Swaps in a nanobody designed against an Actinocrinis STAS domain-containing protein

The target, a STAS domain-containing protein from Actinocrinis, possibly just one domain of it: MSGSTRKDTLVLTTTNEPPGLSVSGVLDIPDVDAFSLALHEAATRVEGNVSVDLSGLRAACAEGLLAMVNAARRLASEDRQLIARSLSTPQRQLLKLAGWDRAPGLVVAE

The starting binder, a nanobody (VHH) of 113 residues: DVQLVESGGGLVQPGGSLRLSCAASESLLRILAVAWYRQGPGEQRELVAVIFMAFSTSYADSVKGRFTISRDNAKNMVYLLMSNLRPEDTAVYYCNRGEGGPWGQGTQVTVSS

Folding the sequences together gives this model.
Amino acid sequence: MSGSTRKDTLVLTTTNEPPGLSVSGVLDIPDVDAFSLALHEAATRVEGNVSVDLSGLRAACAEGLLAMVNAARRLASEDRQLIARSLSTPQRQLLKLAGWDRAPGLVVAE
Amino acid sequence: DVQLVESGGGLVQPGGSLRLSCAASESLLRILAVAWYRQGPGEQRELVAVIFMAFSTSYADSVKGRFTISRDNAKNMVYLLMSNLRPEDTAVYYCNRGEGGPWGQGTQVTVSS
């Protein structure tokens, strides 16, 4: 039995149409640094806006969501946007209550 | 991996009070935010309250003035004090690190006369 304290592994995949990153599994505190690095690498690889597909993300700690918001703020300084796609209803609610949904550079899309 | 376990649910009368507990398996000092969510019968799951490491809080409009979220870092506990309960507060309540699923078992709150 391998079912210990962690249900799913975070999986990060480069995307090309639209260019950016696809995120699946569970994004917990130990994963935040890897996620932040992947967002930075996507921002370096892609010339324009960075698309982040969250449709496979089943859970994300607040630190992980904040890492994405901060990546959006950095892109905004370059007149670019992070387009967050398919956030779950609870994730969108947290962004709204924290005031993060209005961060510069962040676009919350369907 | 920090696990959060809900408890304290039960049956209460309208106008009553109940305190839910959220026990963390590790230090809360390493967690940016803890949030309570609920899902009532036939309803979508909704965020109820969030408390941040710096003790700032935010509440859904439906519970403002009636519910209070608090944290006790020494005990690794987050609490949801629910006052002036109404039948529409009937739901399974979940605590989480500030986002949706995967959901734990939750704790049932039933407000019925």

Residues are numbered sequentially along each chain, not by an antibody scheme. The site combines helices and loops. The target's helices supply A62, E63 and L66, along with P90, Q91, Q93, L94, L97, A98 and W100, while its loops supply D28, the stretch from R58 to C61, and S88. The starting binder reaches this surface with all three CDRs and part of its framework. Every structure and binding effect described here is computed, and none comes from a measurement.

Trial 1 is G100M, in the binder's CDR3, where the glycine only grazes the target's A60. Introducing G100M is predicted to raise affinity for the target. The methionine lies across the target's D28, A59, A60 and C61, although the binder's E99 gives up its contact with A59. A long, flexible side chain probably covers loop surface that glycine leaves bare. G100M is carried forward.

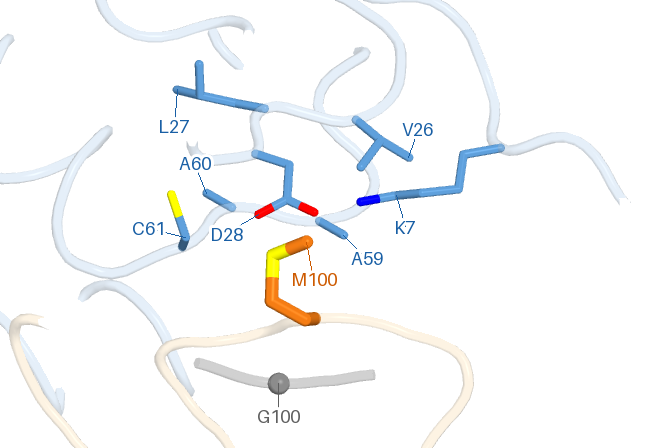
G100M beside the target's D28, A59, A60 and C61, with the old binder laid onto the new pose, the old residue in gray, the new one in orange and target residues in blue. These views use one predicted model apiece and draw its polar contacts as dashes; the description keeps to bonds found in a majority of the models.

Trial 2 is L32N, in CDR1. The leucine sits against the target's A62, E63, L66 and W100, and a backbone hydrogen bond links it to E63. The computed binding call for L32N is a large loss. The variant has no reliable pose, so its contacts cannot be read. A likely cause is that a polar amide must shed its water to enter this mostly nonpolar patch and gets little in return. L32 stays.

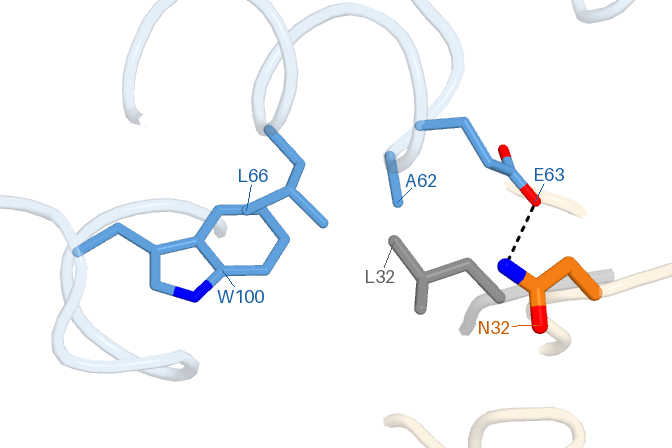
L32N with the target's A62, E63, L66 and W100.

Trial 3 is M100L, replacing the binder methionine that spans the target's D28 and A59 to C61. Versus the best design so far, M100L is predicted to bind worse. Leucine still meets A59 to C61 but no longer reaches D28. The binder's E99 regains A59, while its R97 loses a backbone hydrogen bond with the target's A62. Both side chains are nonpolar, so methionine's longer, unbranched shape seems to be what matters. M100 stays.

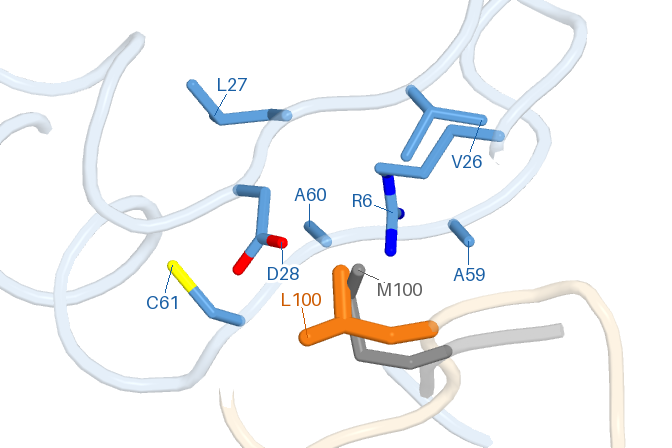
M100L with the target's D28, A59, A60 and C61.

Trial 4 is E99D, in CDR3. The glutamate rests on the target's P90 and Q91, hydrogen bonds to Q91, and pairs backbone to backbone with A60. The E99D variant is expected to bind much more tightly than the best design so far. Aspartate keeps all of this and adds a hydrogen bond to the target's S88. The framework also engages, as the binder's Y37 touches the target's P90 and bonds to its backbone, and the binder's R45 forms a backbone hydrogen bond with the target's Q93. The charge is unchanged, so the shorter side chain may simply let the binder seat better. E99D is carried forward.

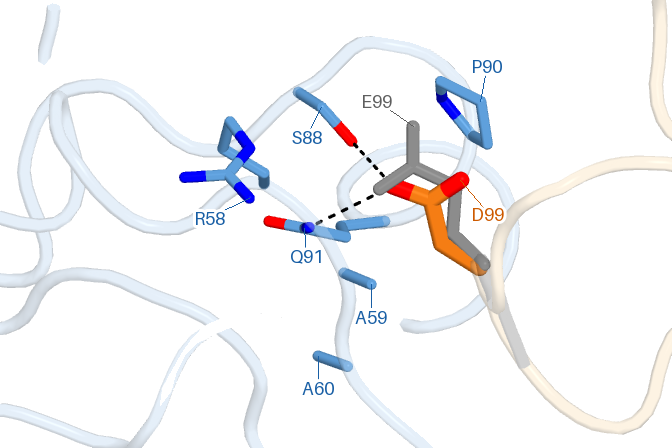
E99D with the target's A60, S88, P90 and Q91.

Trial 5 is G101I, at a CDR3 glycine that just brushes the target's A59. The G101I variant gains predicted affinity. Isoleucine leans on the target's R58 and A59, while the hydrogen bonds recently made by the binder's Y37 and R45 disappear. Covering more of the loop appears to outweigh that loss, and a branched residue may also steady CDR3. G101I is carried forward.

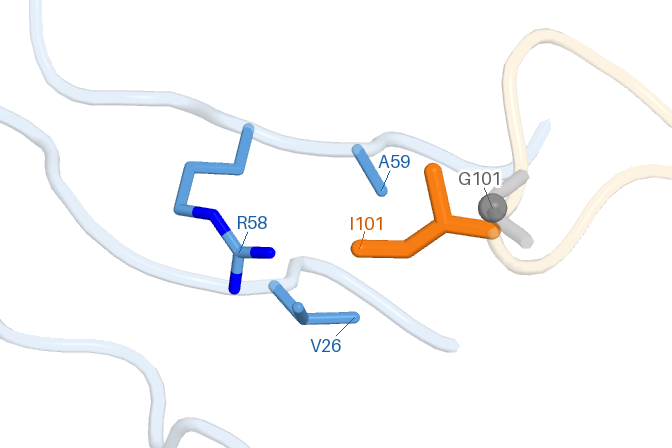
G101I with the target's V26, R58 and A59.

Trial 6 is S58F, in CDR2. The serine touches the target's L97 and hydrogen bonds to its backbone. Introducing S58F leaves predicted affinity about where it was. The ring contacts the target's L97 and A98 but cannot make the hydrogen bond, and the binder's L32 slips off the target's W100. The gains and losses plausibly cancel. S58 stays.

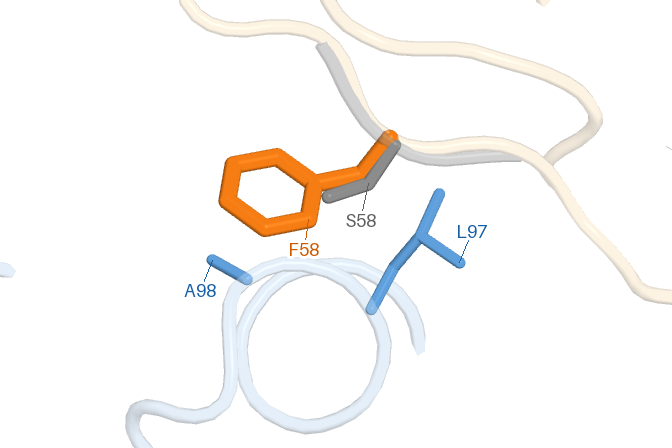
S58F with the target's L97 and A98.

Trial 7 is L32V, at the binder leucine lodged among the target's A62, E63, L66 and W100. The modelled binding call for L32V is essentially no change. Valine keeps the same neighbours and the backbone hydrogen bond to E63. Taken with the asparagine result, this suggests that nonpolar character matters more here than exact size. L32 stays.

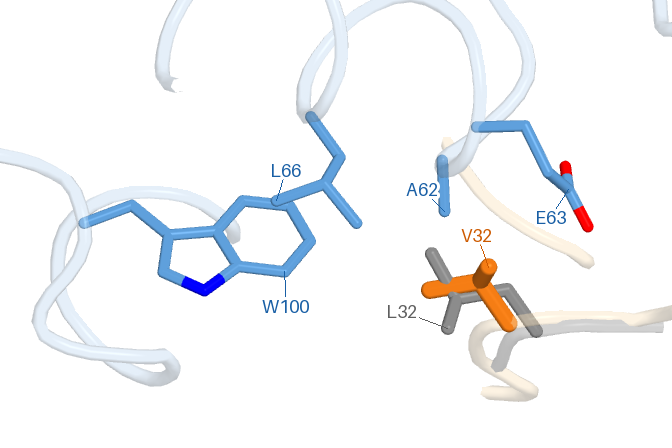
L32V with the target's A62, E63, L66 and W100.

Trial 8 is F52H, in CDR2, where the phenylalanine lies against the target's A98 and W100. Versus the best design so far, F52H binds worse in the prediction. Histidine holds no lasting contact with the target, and the binder's I101 comes away from the target's R58. The more polar ring is probably a poor match for this hydrophobic surface. F52 stays.

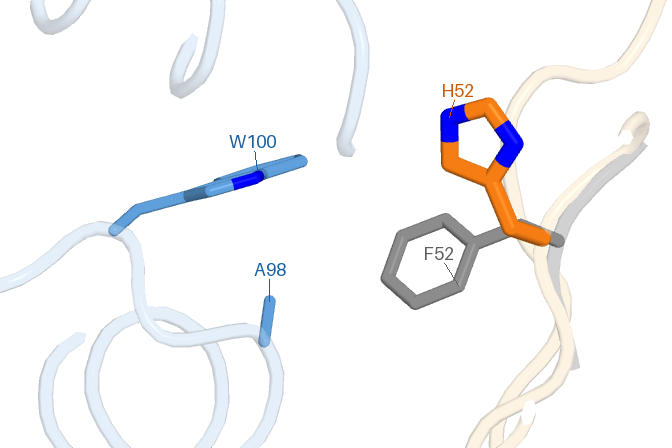
F52H with the target's A98 and W100.

Trial 9 is G98F, at a CDR3 glycine in light contact with the target's A60, C61, A62 and L94. The G98F variant is predicted to bind far less tightly than the best design so far. The ring presses against the target's C61, A62, L65, L94 and W100, and the binder's D99 picks up L94. Elsewhere, the binder's Y37 leaves the target's P90, its V50 leaves L94, and its L47 loses a backbone hydrogen bond with Q93. The ring likely acts as a wedge, making local contacts while prying the binder away from the helix. G98 stays.

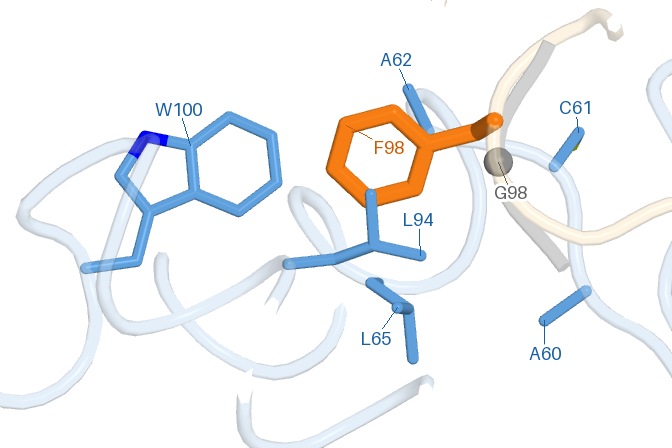
G98F with the target's C61, A62, L65, L94 and W100.

Trial 10 is I31L, in CDR1, where the isoleucine only skims the target's I29 and E63. The I31L variant roughly keeps its computed affinity. Leucine is just as loosely engaged with the same residues, so reshaping this peripheral side chain seems to matter little. I31 stays.

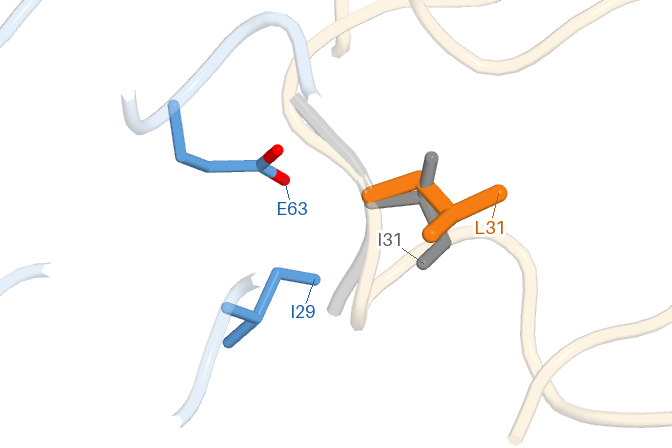
I31L with the target's I29 and E63.

Trial 11 is D99S. The binder's aspartate hydrogen bonds to the target's S88 and Q91, rests on P90 and Q91, and pairs with the backbone of A60. Introducing D99S is expected to leave affinity much the same. Serine loses S88 and some contact with Q91, but keeps the Q91 hydrogen bond, the P90 contact and the backbone pairing, and adds a further bond to the A60 backbone. Neither the charge nor the S88 bond looks essential, and the advantage over glutamate probably lies in being short and polar. D99 stays.

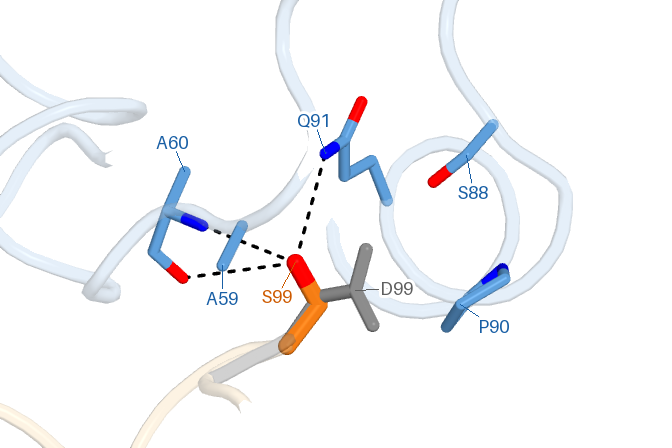
D99S with the target's A60, S88, P90 and Q91.

Trial 12 is R97Q, in CDR3. The arginine forms a salt bridge with the target's D28 and a backbone hydrogen bond with its A62. The predicted binding call for R97Q is a large loss. Glutamine retains the backbone bond but not the salt bridge. The binder's M100 gains the target's V26, while its Y37 and I101 lose the target's P90 and R58 respectively. The charge pair probably both attracts the target and holds the binder in position. R97 stays.

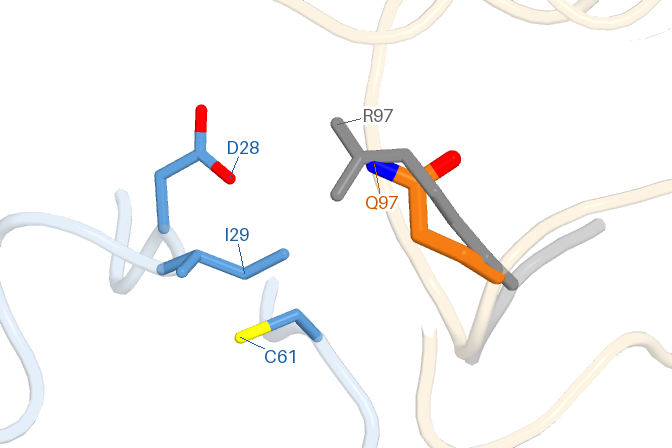
R97Q with the target's D28, I29 and C61.

Trial 13 is R30E, at a CDR1 arginine in marginal contact with the target's I29 and E63. Versus the best design so far, R30E is modelled to bind about equally well. Glutamate only brushes E63. Reversing a charge near an acidic residue might seem costly, but this side chain is probably too exposed to water for it to count. R30 stays.

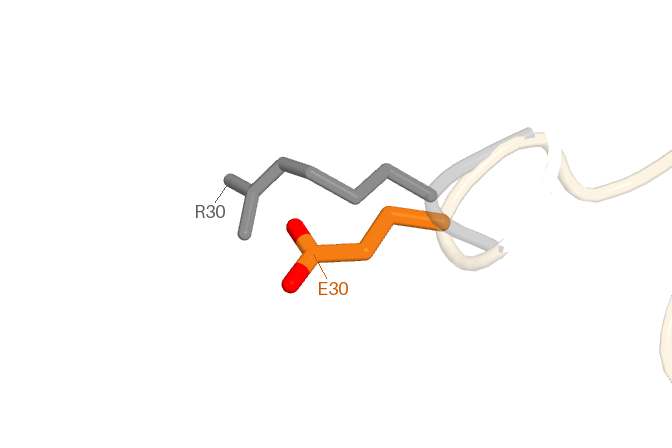
R30E, with no target residue close enough to be drawn.

Trial 14 is F52L, at the binder ring that rests on the target's A98 and W100. The F52L variant is predicted to bind about as tightly as the best design so far. Leucine only grazes W100, and the binder's I101 loses the target's R58, as it does with histidine. The contacts alone do not explain why leucine is tolerated and histidine is not, though leucine's nonpolar character may be the difference. F52 stays.

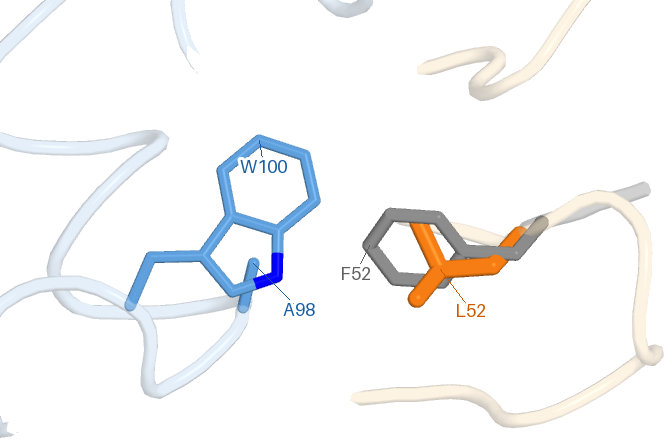
F52L with the target's A98 and W100.

Trial 15 is I101T, replacing the binder isoleucine that leans on the target's R58 and A59. The I101T variant keeps roughly the same predicted affinity. Threonine touches only A59, while the hydrogen bonds from the binder's Y37 and R45 to the target's P90 and Q93 return. These may offset the lost contact, or a branched side chain against A59 may be enough. I101 stays.

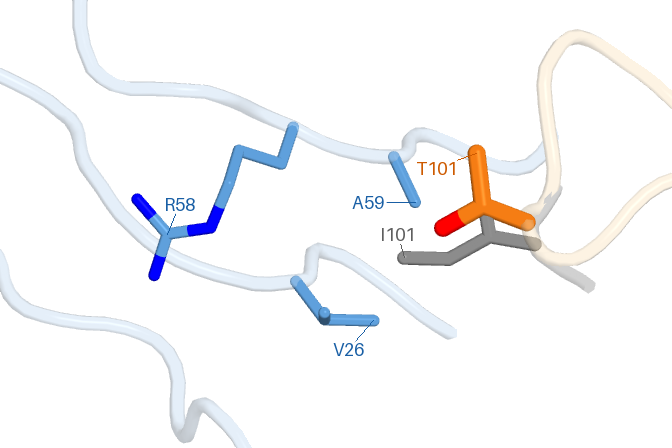
I101T with the target's V26, R58 and A59.

Trial 16 is L32I, again at the binder leucine facing the target's A62, E63, L66 and W100. Introducing L32I makes little difference to computed affinity. Isoleucine loses W100 but keeps the rest, including the backbone hydrogen bond, and the binder's I101 loses the target's R58. As with valine, an aliphatic side chain appears sufficient. L32 stays.

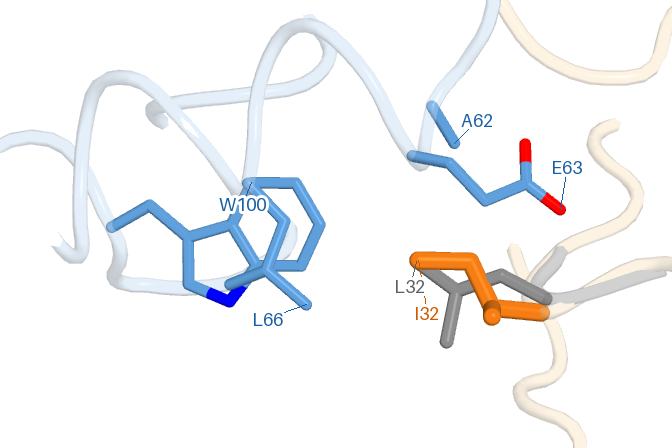
L32I with the target's A62, E63, L66 and W100.

Trial 17 is I101V, shortening the binder side chain that meets the target's R58 and A59. The binding call for I101V is no appreciable predicted change. Valine holds A59 alone, with no compensating contacts elsewhere. The R58 contact therefore looks dispensable, and what the tolerated residues share is a branch next to the backbone and contact with A59. I101 stays.

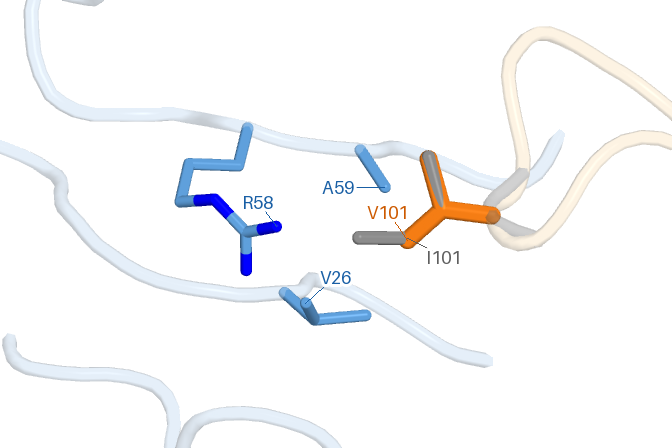
I101V with the target's V26, R58 and A59.

The best design overall carries E99D, G100M and G101I, all in CDR3. It is predicted to bind far better than the start, with a confidently modelled interface.

Its sequence: DVQLVESGGGLVQPGGSLRLSCAASESLLRILAVAWYRQGPGEQRELVAVIFMAFSTSYADSVKGRFTISRDNAKNMVYLLMSNLRPEDTAVYYCNRGDMIPWGQGTQVTVSS

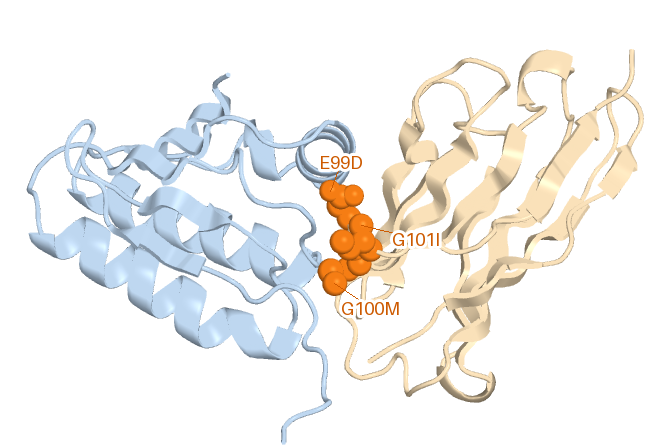
The whole final complex, with the target in pale blue, the binder in pale orange and the side chains of E99D, G100M and G101I as orange spheres.

Against this target, the predictions favor a closely fitted CDR3. The binder's R97 supplies a positive charge for the target's D28, and its G98 leaves room for close approach. Binder position 99 does best with a short polar residue, aspartate or serine, near the target's A60, P90 and Q91. At binder position 100, methionine covers the target's D28 and A59 to C61 better than leucine or glycine. Binder position 101 takes isoleucine, valine or threonine against the target's A59.

On the helices, the predictions favor an aliphatic residue at binder position 32, facing the target's A62, E63 and L66, and phenylalanine or leucine at binder position 52, near the target's W100. The binder's Y37, L47 and V50 cover the target's helix from P90 to L97, though no trial swaps them. Binder positions 30, 31 and 58 tolerate the swaps tried without gaining from them. The changes to avoid in the binder are polar residues at 32 or 52, bulk at 98, and loss of the charge at 97.